The target is the immunity protein Imm6 from Pseudomonas.

Target sequence: MDNKQVLALVNDLPWTQKATIFLRVIDHVLNSFSTQVATQEKCREAVKLCWSWLQDHSVEPDRLAYYLDSEEIQDGPLAEHLFVEGSLEQDSLILVLLVVGFFAHEAYKQAGRSKEMSAAITEADEGAAEYVVDYIGRVGLVDKLSTYL

Starting minibinder sequence: SNSNRRNDDKSLIILYIELPIALNNSSKAFGEFREAVSDGEPEAAAEWIEEYEELLEEIAELREEIAEAERERQ

Predicted starting complex, target first:
Amino acid sequence: MDNKQVLALVNDLPWTQKATIFLRVIDHVLNSFSTQVATQEKCREAVKLCWSWLQDHSVEPDRLAYYLDSEEIQDGPLAEHLFVEGSLEQDSLILVLLVVGFFAHEAYKQAGRSKEMSAAITEADEGAAEYVVDYIGRVGLVDKLSTYL
Amino acid sequence: SNSNRRNDDKSLIILYIELPIALNNSSKAFGEFREAVSDGEPEAAAEWIEEYEELLEEIAELREEIAEAERERQ
Repeated sequence: MDNKQVLALVNDLPWTQKATIFLRVIDHVLNSFSTQVATQEKCREAVKLCWSWLQDHSVEPDRLAYYLDSEEIQDGPLAEHLFVEGSLEQDSLILVLLVVGFFAHEAYKQAGRSKEMSAAITEADEGAAEYVVDYIGRVGLVDKLSTYL
Repeated sequence: SNSNRRNDDKSLIILYIELPIALNNSSKAFGEFREAVSDGEPEAAAEWIEEYEELLEEIAELREEIAEAERERQ
């Protein structure tokens, strides 16, 4: 299946099914951060919070949004690592943050707190699934995504 | 606006994610430059300051793209 066919199938899924398959795919991305241990740990933390929110919505929307909205280098997945534009590592980080933002947006909506979203979280609405699929393609995981459709 | 230049097809969400990455990269590159100077490594220092200057250009471009994309949403 090519990216256009995959996107069409993804777009037909309810939000919860989209979110689930996105999380399953990015578990594979976390294993590819070979030299950015601090980034890997922060991304793994964010993904774990997404799984927890998916199960029972106990995670506060602000806790998920933190990973996109925080400017603290030492506290976020950005850490002290230099990311090269267009590299696998940067594209993988962008992919993780897209998925976390996708969850944070929905978490704000379901909590009735949409007015509290930052500009970045506001843009991570259901239409952002297109960019998630694009970045899954950039990191070479479209075949993996296809196995979950 | 005449913002149909190549590589400006990025959505706002991508730009909002990329800007902090570029800012972090510039801070790291400048830190590496200072360490190379302190260690007496002039070739490494020259490479790091060149990288820093390229990152400043990327940051300026990202800020322009964000402003343009935000205007187009109106």

All structures and outcomes described here come from computed predictions of the interface, and none from measurements of binding.

The first candidate makes the binder substitutions I13->L and E32->K. I13, in the first helix, lies against target L98, A120, E123 and Y131, while E32 has no steady contact. The pair is predicted to be tolerated, with no clear change, and the starting sequence remains the working design. L13 keeps target L98 and E123 and trades the others for A124, suggesting that a similar hydrophobic side chain can serve here.

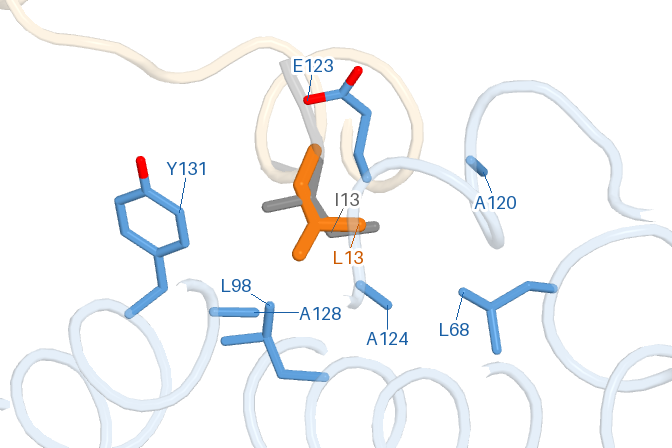
I13->L near target L98, E123, A124 and Y131, with the old side chain gray, the new one orange and target residues blue. The close-ups each come from a single predicted structure, whose polar contacts are dashed; a bond that most other predictions lack is treated as absent in the text.

Next come I17->V and R73->A. I17 sits among target L68, I94, L97 and L98, and R73, in the second helix, forms a salt bridge with target E123. This candidate is predicted to bind much more weakly. V17 reaches only target I94, and A73 touches A119 instead of E123. Losing the polar link to E123 is a plausible cause, although its effect cannot be separated from that of valine.

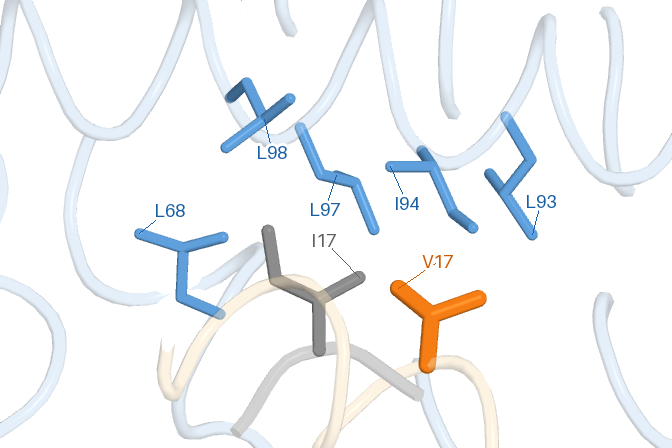
I17->V among target L68, I94, L97 and L98.

Another candidate combines L12->K, I13->H, Y16->E and N25->L. L12, I13 and Y16 gather around target E123, while N25 touches target L82 and hydrogen-bonds to the backbone of F83. The candidate ranks far lower. No reliable binding arrangement emerges, so new contacts cannot be assigned. Replacing a largely hydrophobic helix face with polar and charged groups may be responsible.

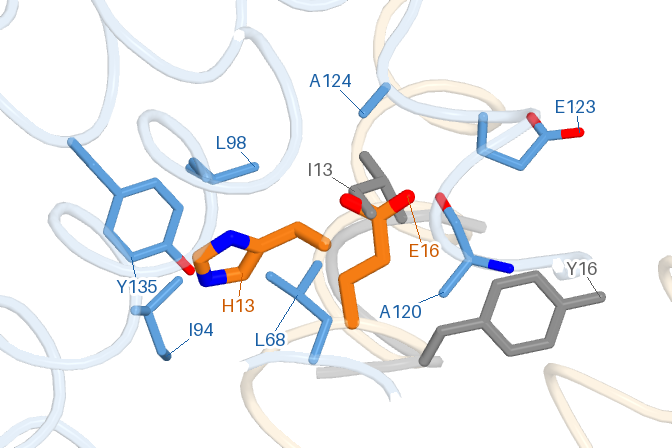
I13->H and Y16->E, laid onto the earlier design's pose, near target L98, A120 and E123.

I13->P and Y16->E are then tried with N24->I and K28->V. I13 and Y16 share target A120 and E123, N24 touches target L78, and K28 meets target E80 and L82. The combination is computed to be strongly unfavorable, and the binder cannot be placed with confidence. Proline may disturb the helix because it lacks a backbone amide hydrogen, and E16 could be repelled by target E123.

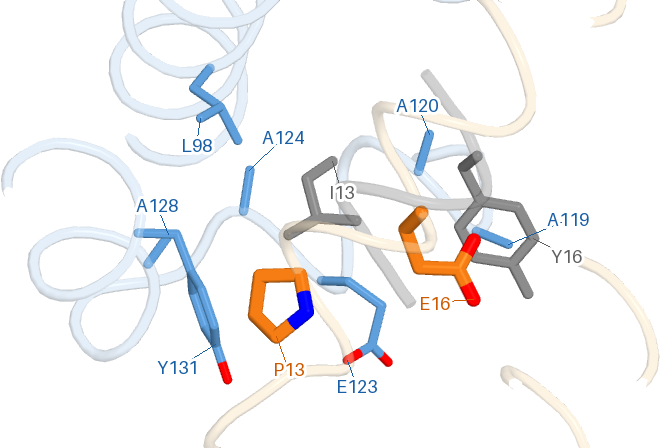
I13->P and Y16->E beside target A119, A120, E123 and Y131.

L12->A and R73->K alter binder residues that both meet target E123, the leucine by packing and the arginine through a salt bridge. The modelled interface deteriorates. A12 and K73 preserve those interactions, and binder I14 gains target Y131, so the contacts do not explain the decline.

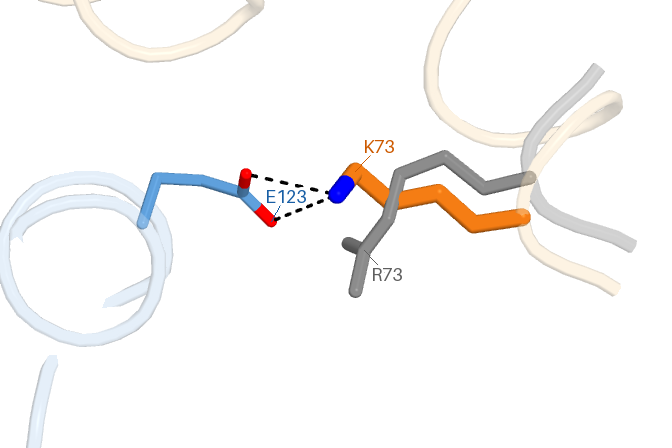
R73->K beside target E123.

The next candidate carries L23->K, K28->V, E51->L and E70->R. Of the old residues, only K28 has steady contacts, with E80 and L82 in a target loop. The candidate is predicted to bind more tightly and becomes the working design. V28 rests against target A79, H81 and L82, and K23 reaches target Q74. L51 and R70 graze target L82 and A119, respectively, while binder I17 loses target L68. More hydrophobic surroundings for L82 may help, but no single substitution can be credited.

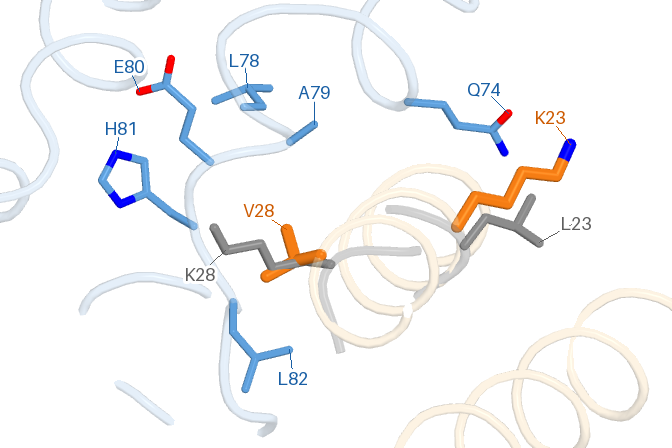
K28->V and L23->K with target Q74, A79, E80, H81 and L82.

On this background, L12->R is paired with I17->F. L12 adjoins target E123, and I17 contacts target I94, L97 and L98. The pair is predicted to be severely damaging. R12 only brushes E123, whereas F17 keeps the hydrophobic contacts and adds target L68. The rigid ring may fit poorly despite its reach, or the loss of leucine's packing at position 12 may dominate.

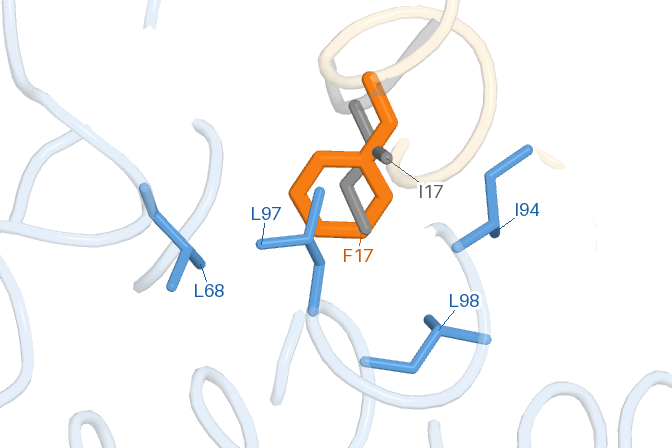
I17->F among target L68, I94, L97 and L98.

S1->A, I13->Q, I14->V and R73->Y come together. S1 has no steady partner, I13 touches target L98, E123 and Y131, I14 touches target L98 and Y135, and R73 pairs with E123. Predicted binding is much weaker. Q13 puts a polar amide against L98, V14 exchanges its partners for Y131, and neither A1 nor Y73 holds a contact. Poorer hydrophobic cover for L98 and the missing link to E123 are both likely contributors.

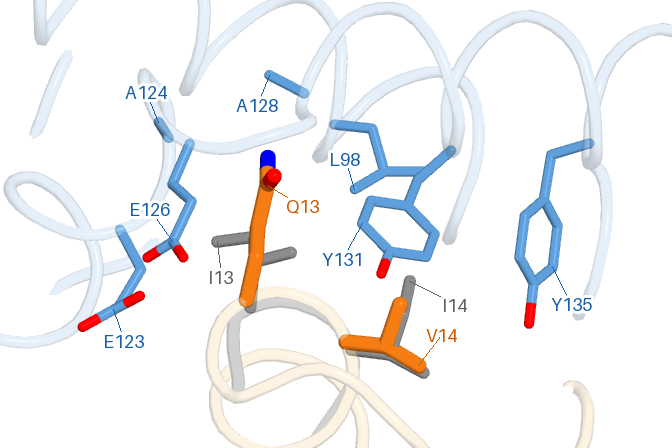
I13->Q and I14->V near target L98, E123, Y131 and Y135.

The following candidate introduces S11->P and N24->I. S11, in the loop before the first helix, touches target Y131. N24 lies against target L78 and hydrogen-bonds to the backbone of L78, A79 and H81. The modelled interface improves, and both substitutions enter the working design. P11 retains Y131, while I24 nestles among target Q74, L78 and F83. Elsewhere, binder I13 gains target A124, K23 forms a salt bridge with target E71, and S27 hydrogen-bonds to target D75. Burying isoleucine may be worth more than asparagine's hydrogen bonds, which must compete with water, and proline may steady the start of the helix.

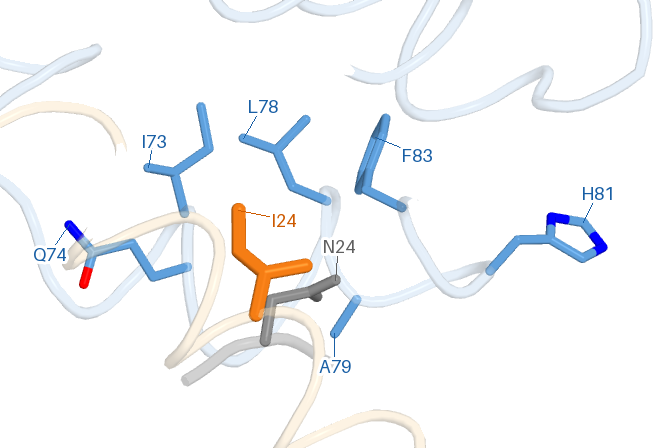
N24->I with target Q74, L78, A79, H81 and F83.

P11->Y, K23->D, I24->V and S27->L are tested next. P11 touches target Y131, I24 meets target Q74, L78 and F83, and K23 and S27 bond to target E71 and D75, respectively. The result ranks far below the working design. Y11 keeps Y131, but the binder shifts, D23 and L27 have no steady contacts, V24 loses F83, and binder I13 loses Y131. A negative charge near acidic E71 and a shorter side chain at position 24 could both contribute.

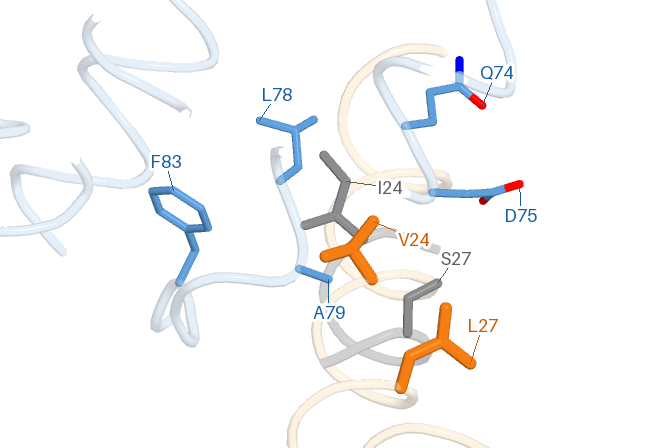
I24->V and S27->L near target Q74, D75, L78 and F83.

Another candidate joins Y16->F, P20->S, I24->Q and L51->Y. Y16 covers target A119, A120 and E123, P20 touches target Q74, I24 lies among target Q74, L78 and F83, and L51 meets target L82. The set is computed to be unfavorable. F16 loses E123, and Y51 keeps L82. S20 hydrogen-bonds to Q74, and Q24 bonds to the target backbone at Q74 and H81 but gives up L78 and F83. The added hydrogen bonds apparently fail to repay the lost hydrophobic packing.

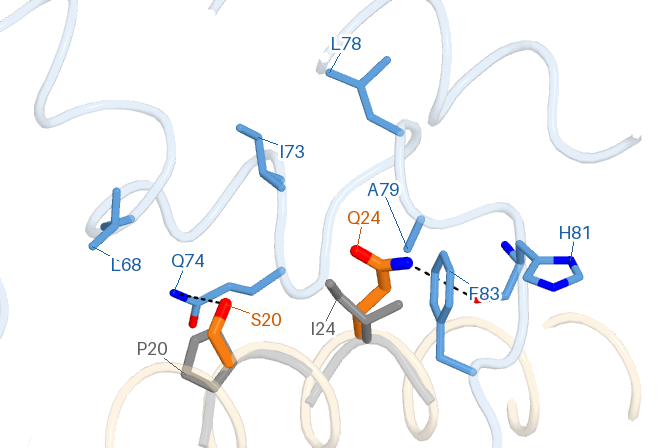
I24->Q and P20->S with target Q74, L78, H81 and F83.

L12->Q is then combined with R70->S. L12 rests on target E123, and R70 makes only glancing contact with target A119. The modelled interface deteriorates sharply. Q12 still meets E123, S70 has no steady partner, and binder S27 loses its hydrogen bond to target D75. These modest changes do not account for so large a decline, though position 12 may prefer a leucine-sized hydrophobic group.

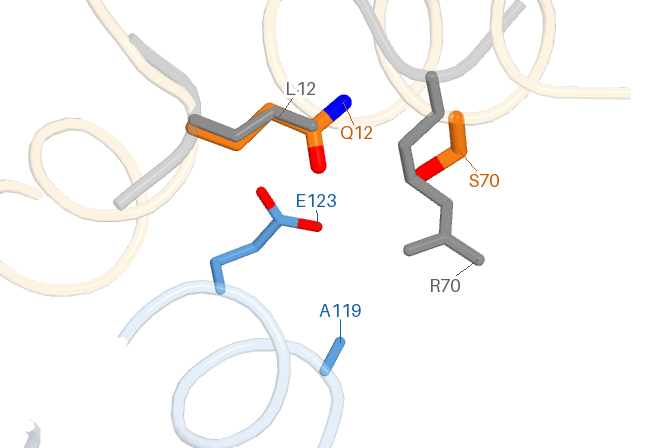
L12->Q and R70->S near target A119 and E123.

Y16->F returns alongside I21->V. Y16 lies over target A119, A120 and E123, and I21 contacts target F83, Q90, L93 and I94. The ranking is essentially unchanged, so the working design stays. F16 keeps the tyrosine's partners, suggesting that the hydroxyl is dispensable. V21 retains only Q90, and the contacts do not explain why this costs so little.

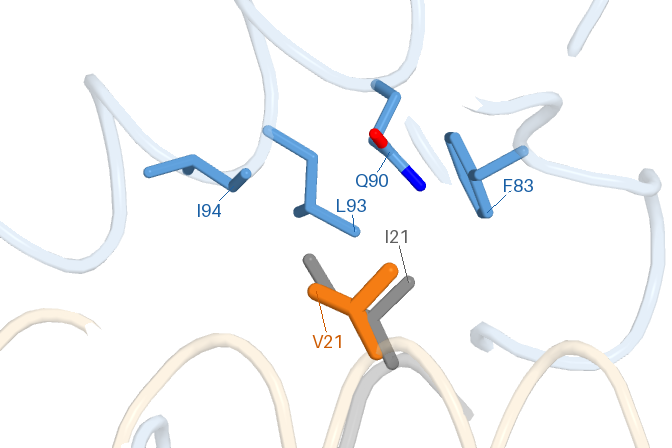
I21->V beside target F83, Q90, L93 and I94.

I17->A and R73->Q change the binder residue facing target I94, L97 and L98 and the one bridging to target E123. They are predicted to be tolerated, ranking about level with the working design, and are not carried forward. A17 only skims the hydrophobic patch, while Q73 hydrogen-bonds to E123. In this background, bulk at position 17 seems unnecessary, and a neutral hydrogen bond may stand in for the salt bridge.

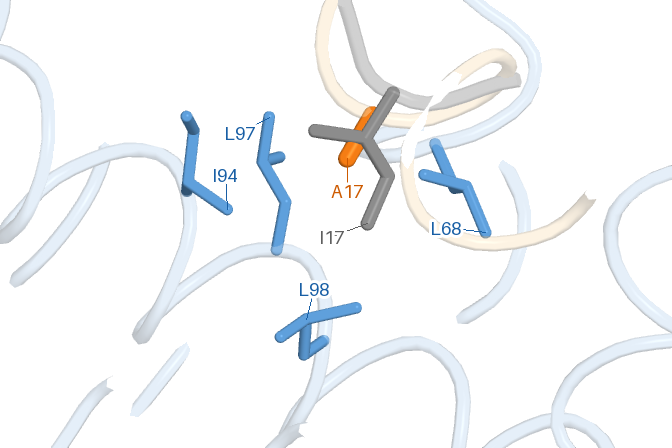
I17->A among target L68, I94, L97 and L98.

The next pair is I17->M and I24->E. I17 faces target I94, L97 and L98, and I24 sits against target Q74, L78 and F83. This candidate is predicted to bind far more weakly. M17 trades I94 for target L68. E24 keeps Q74 and hydrogen-bonds to the backbone of target A79, but leaves L78 and F83. Binder S27 and L51 also lose target D75 and L82, respectively. A carboxylate in a hydrophobic site near acidic D75 is a likely liability, although methionine may share the blame.

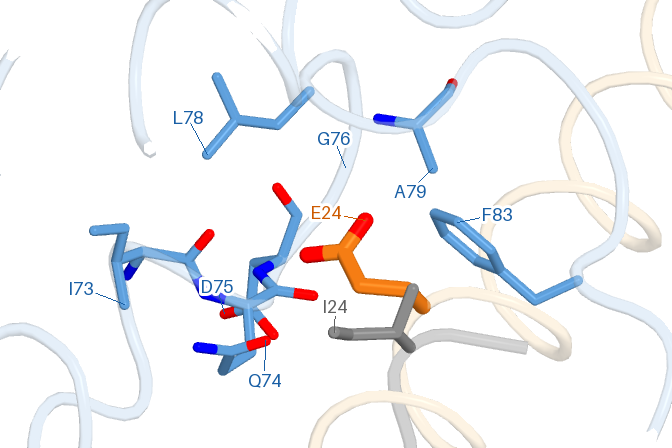
I24->E with target Q74, D75, L78, A79 and F83.

P20->L is tried with I49->L. P20, within the first helix, touches only target Q74, and I49, in the second, has no steady contact. The pair is predicted to be advantageous and joins the working design. L20 keeps Q74 and extends to target L68 and L97, while L49 still has no steady partner. Binder I13 loses target A124, and K23 loses its salt bridge to target E71. Leucine at position 20 probably fills hydrophobic space and suits the helix better than proline, though an indirect effect of L49 cannot be excluded.

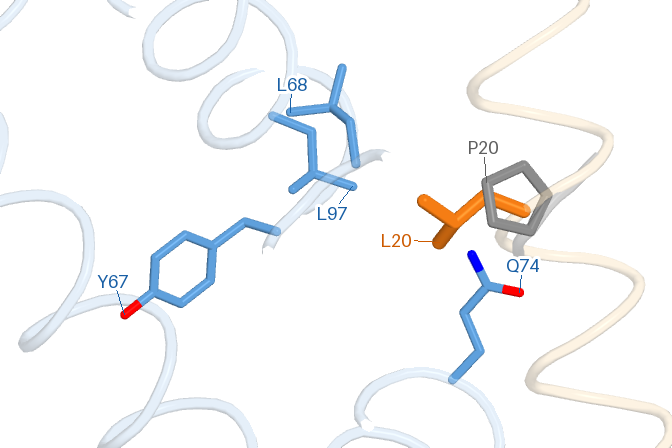
P20->L among target Y67, L68, Q74 and L97.

Another candidate makes L12->F and V28->L. L12 adjoins target E123, and V28 lies on target A79, H81 and L82. The candidate ranks lower. F12 adds target A119 and A120, and L28 keeps valine's partners, but binder I13 and Y16 lose E123, and S27 loses its bond to target D75. The larger side chains may gain or hold their contacts at their neighbors' expense.

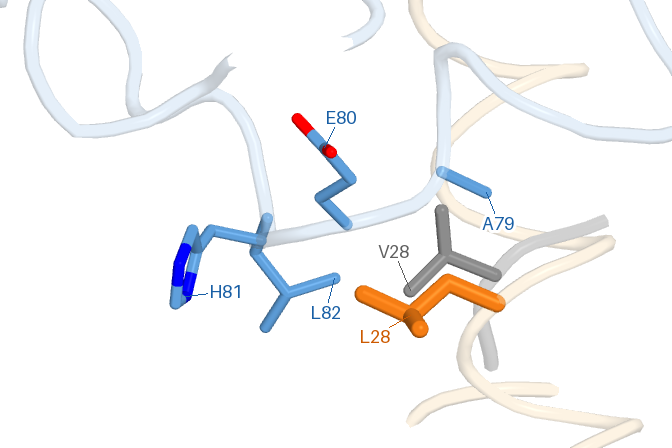
V28->L beside target A79, E80, H81 and L82.

I21->S is paired with K23->N. I21 meets target F83, Q90, L93 and I94, while K23 now only brushes target Q74. The change is computed to be highly unfavorable. S21 and N23 hydrogen-bond to Q90 and Q74, respectively, but the packing at position 21 disappears. Since valine was tolerated there with few contacts, serine's polarity may matter more than its reach, and removing the positive charge at position 23 could also contribute.

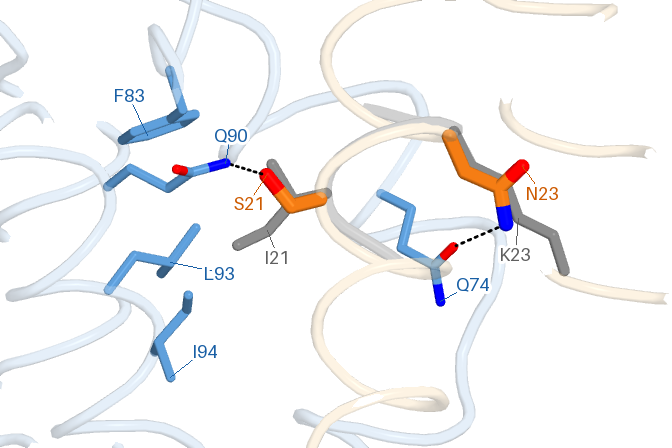
I21->S and K23->N with target Q74, F83, Q90, L93 and I94.

The best design overall carries S11->P, P20->L, L23->K, N24->I, K28->V, I49->L, E51->L and E70->R. It ranks far higher than the starting design, and its interface is predicted with confidence.

Final minibinder sequence: SNSNRRNDDKPLIILYIELLIAKINSSVAFGEFREAVSDGEPEAAAEWLELYEELLEEIAELREEIAEARRERQ

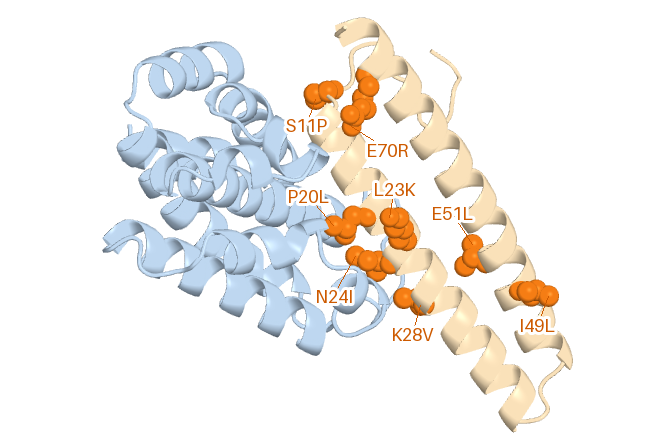
The whole final complex, with the target pale blue, the binder pale orange and side chains that differ from the start as orange spheres.

Against this target, the predictions favor a largely hydrophobic face along the binder's first helix. Binder I13, I14, I17, L20 and I21 cover the patch formed by target L68, L93, I94, L97 and L98, with some latitude in size at positions 17 and 21. Binder I24 and V28, supported by N25, W48 and L51, hold the target loop from L78 to F83. At the other end, the favored arrangement has binder P11 on target Y131, with leucine at position 12 and an aromatic ring at position 16 beside target E123. Polar links border this face: binder S27 bonds to target D75, and position 73 reaches E123 with arginine, or possibly glutamine.

Because the substitutions came in groups, the cautions are also inferences. The predictions disfavor polar or charged side chains at binder positions 12, 13, 21 and 24, even where they add hydrogen bonds, and acidic residues at positions 16 and 23. They also argue against proline at position 13, phenylalanine at positions 12 and 17, and any residue at position 73 that gives up the polar link to target E123.